Sequence changes in a nanobody modelled against a 3-hydroxyacyl-ACP dehydratase from Flavobacteriales

A histidine in a surface loop, followed by phenylalanine and proline, is the most distinctive residue of the site studied here; in dehydratases of this family, the histidine of this motif serves in catalysis. The target was the 3-hydroxyacyl-ACP dehydratase from Flavobacteriales, possibly one domain of it, and the binder was a nanobody of 123 residues.

Target sequence: MKNSRSFYQSRGITKTESGIEAELLFDAGHDLYRGHFPNNPITPGVCLIQSLNDLIEGEYQGKQIAEIRKCKFTAIHNPNEVPVVTAKLKVVELEYGIRVSGDVSDSNQTFLKYQATFK

Starting nanobody: QVQLVESGGGLVQAGGSLRLSCAASGRLFGLATMGWFRQAPGKERESVAAIISVVRSTHYADSVKGRFTISRDNSKNTVYLQMNSLKPEDTAVYYCAAGLGLNWDDEGQYQYWGQGTQVTVSS

Residues are numbered sequentially along each chain. The histidine is H36 of the target. Beside it lie F37 and P44, then a helix carrying G45, V46, C47, I49, Q50 and N53, and strands carrying Q64, I65, I68 and C71. The surface is thus mostly oily, with a few polar groups at its margins. In the starting nanobody, L28 and L31 (CDR1), V54, V55 and R56 (CDR2), and L100 and L102 (CDR3) covered it. All structures and outcomes were computed, not measured: the effect of each sequence change was inferred from how a structure prediction model judged the interface. Each candidate was compared with the working design, the best found up to that point.

The first candidate carried two CDR3 edits, L100→G and E107→P. Together they were predicted to boost binding greatly, and both were carried forward. L100 had rested against the target's H36, P44 and V46; G100 gave up those side-chain contacts, and its backbone hydrogen-bonded with the backbones of G45 and V46. Position 107 had no steady target contact before or after. Glycine's lack of a side chain may have let the loop come close enough for backbone pairing, but the two edits were not separated.

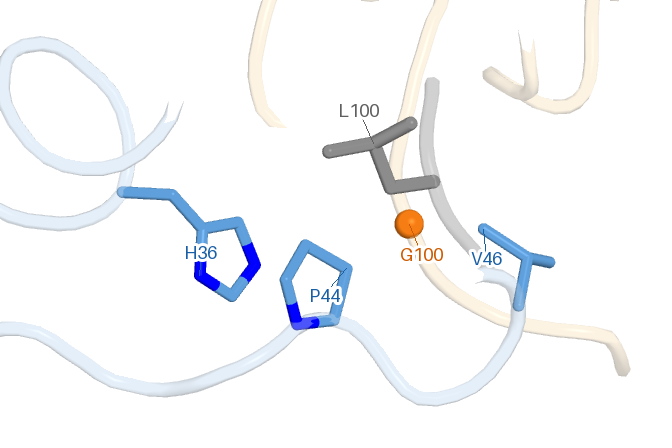
Close-up of L100→G, with the old side chain in gray, the new residue in orange and the target's H36, P44 and V46 in blue. Only one of the repeated predictions is pictured each time, with dashes for its possible hydrogen bonds; the text goes by what most predictions agree on, which may be fewer bonds.

The next candidate combined V54→I in CDR2 with G100→F in CDR3. Predicted affinity fell sharply, and the working design was kept. I54 still touched V46 and I49 and kept its backbone hydrogen bond to N53, but lost Q50. F100 lay against V46, while the backbone bonds to G45 and V46 disappeared. The bulk of the phenylalanine may have disturbed that pairing, though the pair of edits leaves the blame unassigned.

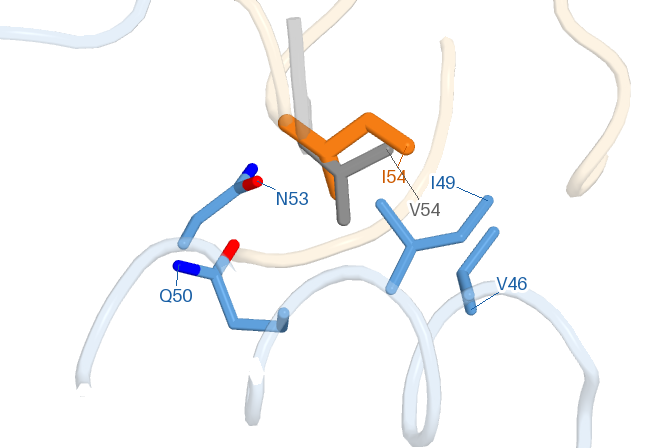
Close-up of V54→I, with the target's V46, I49, Q50 and N53.

F29→M, in CDR1, was tried alone. It was predicted to diminish binding plainly, and was not kept. F29 had covered L32, P44 and C47 of the target; M29 held P44 and C47 and exchanged L32 for V46. The number of contacts hardly changed, so they do not explain the loss well. One possibility is that a flexible chain filled this oily patch less firmly than an aromatic ring.

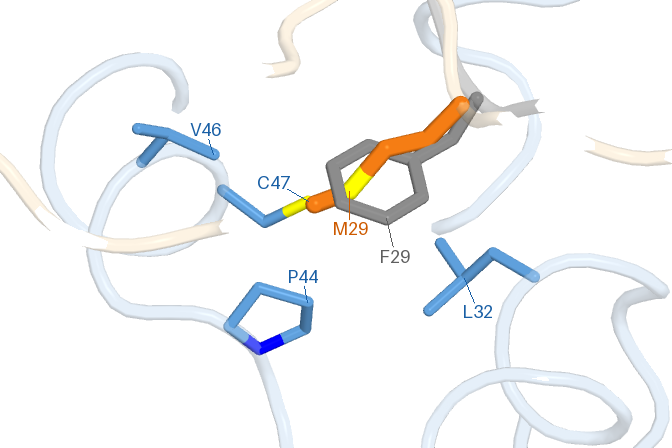
Close-up of F29→M, with the target's L32, P44, V46 and C47.

L102→S, in CDR3, was also a single edit. Binding was predicted to diminish greatly, and the leucine stayed. L102 had been buried against V46, I49 and C71, whereas the model could not place S102 with confidence. A small polar side chain probably offered too little to these oily neighbours.

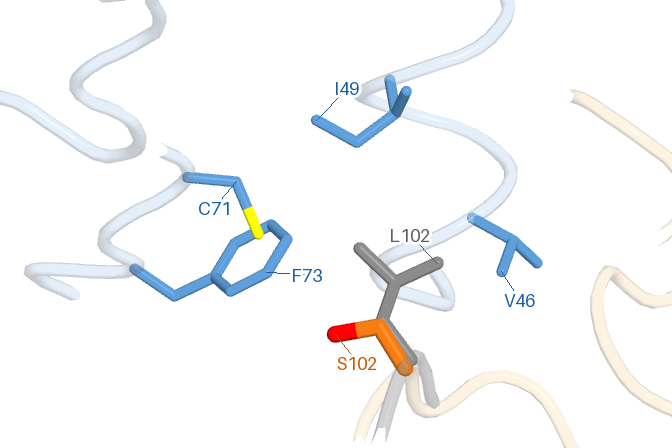
Close-up of L102→S laid onto the earlier design's pose, with the target's V46, I49, C71 and F73.

V55→K in CDR2 and L102→R in CDR3 came together in the following candidate. Predicted affinity again fell by a large margin, and neither edit was retained. V55 had touched I68, and L102 had covered V46, I49 and C71; neither replacement was reliably positioned. Placing positive charge against oily residues is a likely reason, although the share of each edit is unknown.

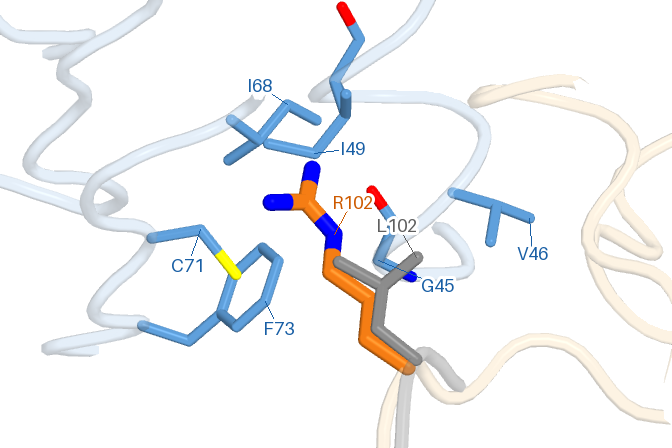
Close-up of L102→R laid onto the earlier design's pose, with the target's G45, V46, I49, I68, C71 and F73.

Another candidate joined T33→I in CDR1 to G100→N in CDR3. The pair was predicted to diminish binding strongly, and the working design stood. T33 had made only marginal contact with V46, while G100 supplied the backbone bonds to G45 and V46. Neither new residue was placed confidently. The added side chain at position 100 may have interfered with the backbone pairing, but I33 could equally have contributed.

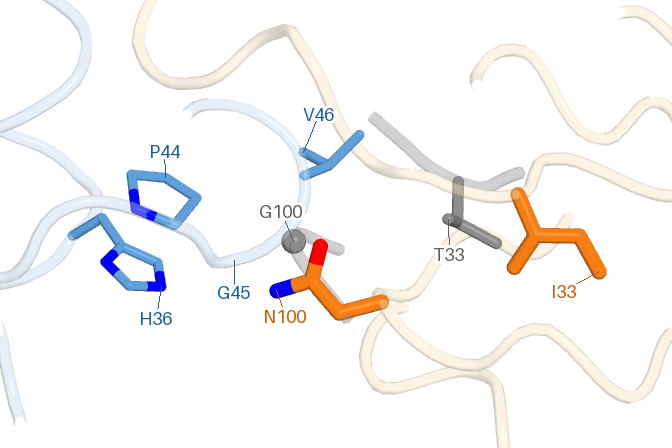
Close-up of G100→N and T33→I, with the target's H36, P44, G45 and V46.

V55→L and L102→I were then tested as a pair. Together they were predicted to boost binding plainly, and both entered the working design. L55 kept V55's contact with I68 and added E67. I102 kept I49 and C71, gave up V46 and gained I68. Both edits preserved oily character while altering shape, which may have improved the fit; which of them mattered more cannot be told.

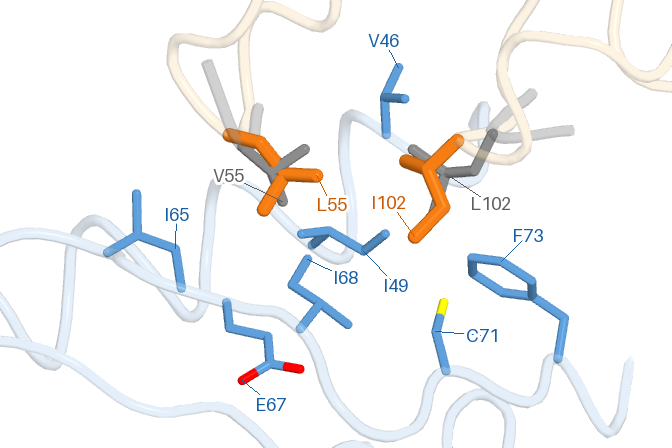
Close-up of L102→I and V55→L, with the target's V46, I49, I65, E67, I68, C71 and F73.

L55→A revisited the CDR2 position on its own. Predicted affinity rose plainly, and alanine replaced leucine in the working design. A55 still touched I68 but lost E67, and the neighbouring R56 lost a salt bridge with the target's E57. The only recorded gain was L31 reaching V46. The contacts alone do not account for the improvement; a smaller side chain may simply have fitted better here.

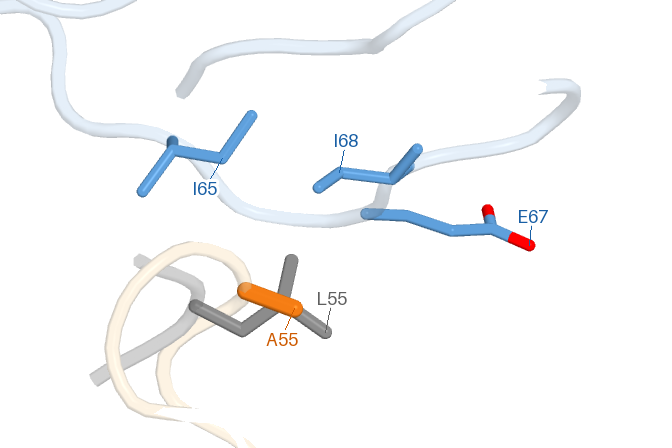
Close-up of L55→A, with the target's I65, E67 and I68.

V54→I and G100→F were tried again, now in the updated design. The pair was once more predicted to diminish binding greatly, and was not adopted. I54 kept all of V54's contacts, including the backbone hydrogen bond to N53, and added I68. F100 covered H36, P44 and V46, but its backbone bonds to G45 and V46 were gone, and F29 lost those same three residues. A large ring at position 100 may have displaced F29, though the edits remained unseparated.

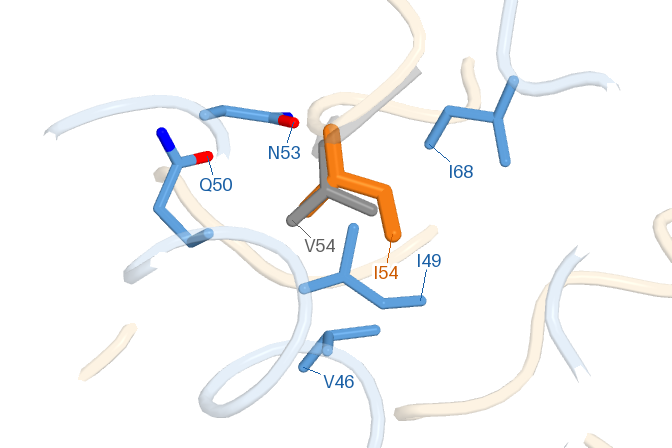
Close-up of V54→I, with the target's V46, I49, Q50, N53 and I68.

G100→K tested position 100 alone. Predicted affinity fell plainly, and glycine remained. K100 kept the backbone bonds with G45 and V46 and even gained contact with H36 and P44. Elsewhere, F29 lost H36, Q111 lost F37, and the side chain of Y112 lost its hydrogen bond to the backbone of G35. The long, charged side chain probably crowded its neighbours.

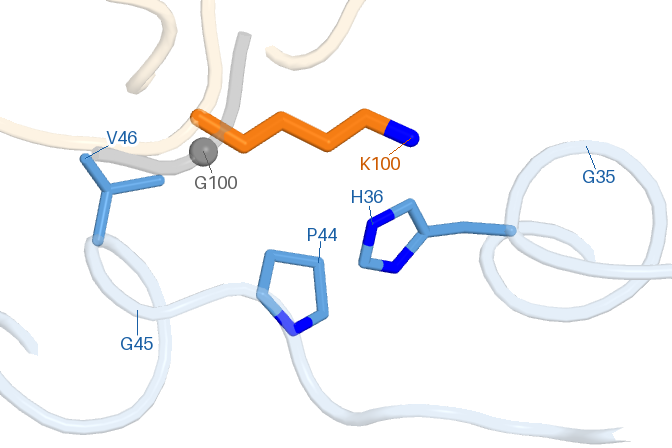
Close-up of G100→K, with the target's G35, H36, P44, G45 and V46.

G101→N changed the adjacent CDR3 residue. Predicted binding was essentially unchanged, and the edit was not carried forward. G101 had only grazed V46, while N101 lay against F73 of the target. That new contact evidently brought no clear benefit, perhaps because a polar side chain gains little from an aromatic ring.

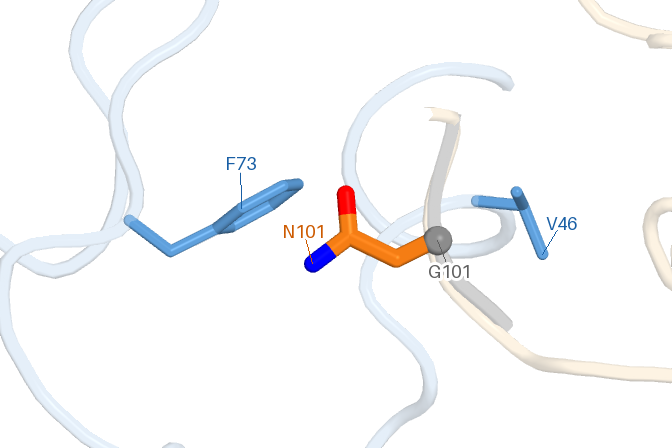
Close-up of G101→N, with the target's V46 and F73.

R56→G in CDR2 accompanied I102→L in CDR3. The pair was predicted to diminish binding greatly, and the working design was unchanged. R56 had hydrogen-bonded to Q64 and rested on I65, and I102 had covered I49 and C71; both replacements lacked a confident position. Glycine has no side chain with which to replace arginine's contacts, a plausible part of the loss. Leucine had occupied position 102 in earlier working designs, but its effect here was not isolated.

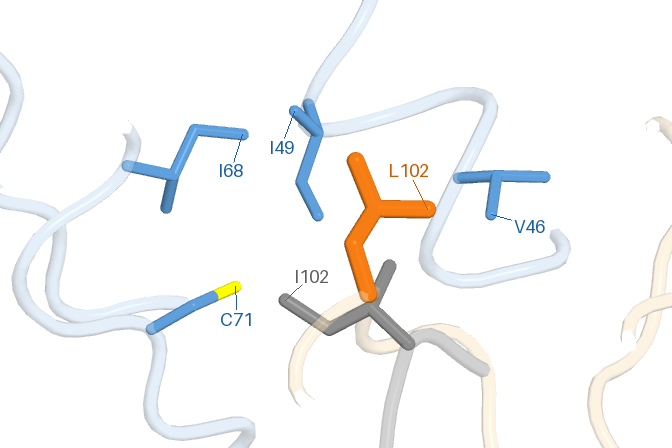
Close-up of I102→L, with the target's V46, I49, I68 and C71.

V54→M and I102→V followed as another pair. Predicted affinity dropped heavily, and neither was kept. V54 had touched V46, I49 and Q50, with its backbone bonded to N53, and I102 had covered I49 and C71. Neither new side chain was placed confidently. Both edits stayed oily, so altered size is the likelier problem, at one position or both.

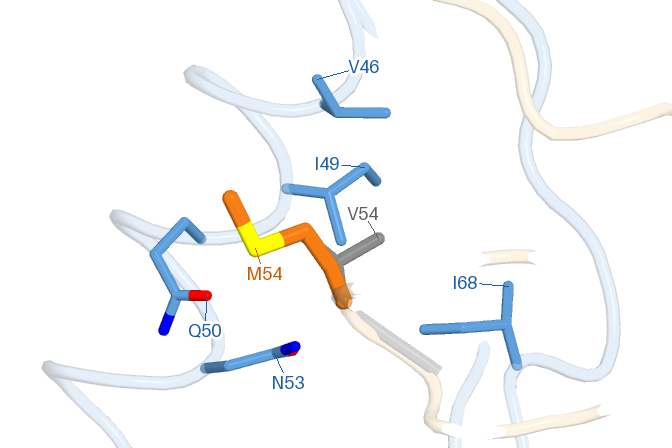
Close-up of V54→M, with the target's V46, I49, Q50, N53 and I68.

R56→H was combined with Y112→F, in CDR3. Binding was predicted to diminish greatly, and both original residues stayed. The side chain of H56 hydrogen-bonded to the backbone of I65 rather than to Q64. F112 touched G35 but, lacking tyrosine's hydroxyl, could not keep the hydrogen bond to its backbone. The whole pose shifted, and F29 lost H36, P44 and V46, so the two effects cannot be disentangled.

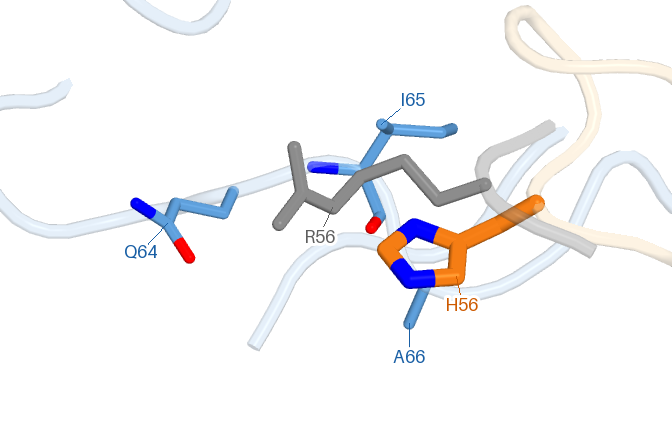
Close-up of R56→H, with the target's Q64, I65 and A66.

A55→Y was likewise paired with Y112→F. Predicted affinity fell steeply, and neither edit was accepted. A55 had made a compact contact with I68, and the side chain of Y112 had bonded to the backbone of G35; neither replacement was confidently placed. Tyrosine's bulk at position 55 and the missing hydroxyl at 112 are both possible causes.

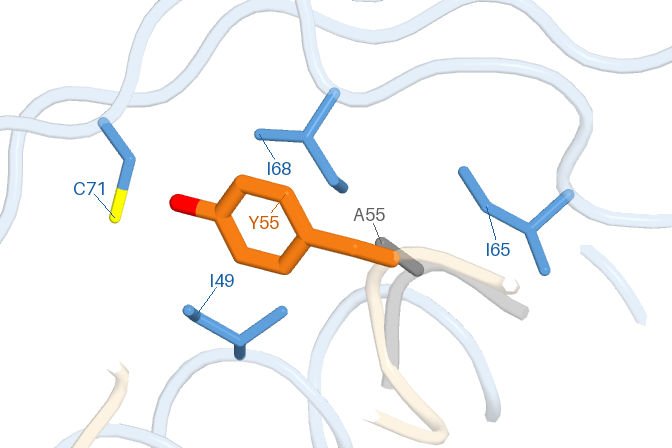
Close-up of A55→Y, with the target's I49, I65, I68 and C71.

The best design overall was therefore the one reached with L55→A. It differed from the starting nanobody by L100→G, E107→P, V55→A and L102→I, and was predicted to bind far better. Whether it binds in reality is unknown.

Best design: QVQLVESGGGLVQAGGSLRLSCAASGRLFGLATMGWFRQAPGKERESVAAIISVARSTHYADSVKGRFTISRDNSKNTVYLQMNSLKPEDTAVYYCAAGGGINWDDPGQYQYWGQGTQVTVSS

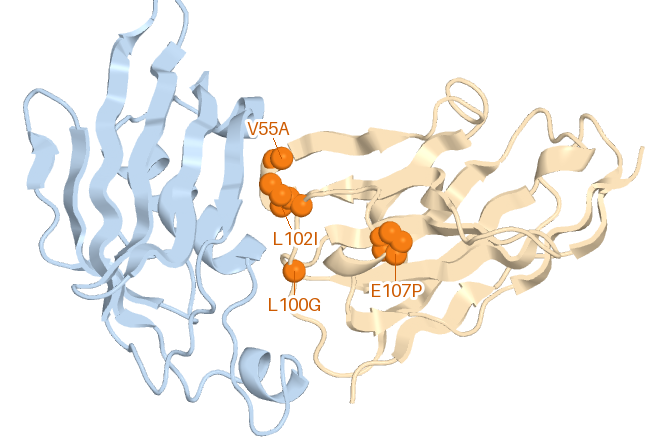
The whole complex of the best design, with the target in pale blue, the nanobody in pale orange and the side chains that differ from the start as orange spheres.

What the predictions favor for this target is an oily centre with a few well-placed polar contacts. At position 100, they favor glycine, whose backbone paired with G45 and V46: lysine alone was worse, and phenylalanine and asparagine failed in pairs. Position 102, facing I49 and C71, wants a branched oily side chain; serine alone was costly, arginine failed in company, and the choice between isoleucine and leucine is unsettled. At position 55, beside I68, alanine surpassed leucine directly, while lysine and tyrosine appeared only in losing pairs.

In CDR1, phenylalanine at 29 was preferred to methionine against H36, P44 and V46, L31 covered F7, V46, C47 and Q50, and R27 formed a salt bridge with D31. Valine at 54, arginine at 56 and tyrosine at 112 are best retained, but only provisionally, since their replacements were always tested alongside other edits. Position 101 seemed indifferent to asparagine, and the contributions of P107 and T33 remain unresolved. The main things to avoid are bulk at position 100 and polar or charged groups at position 102.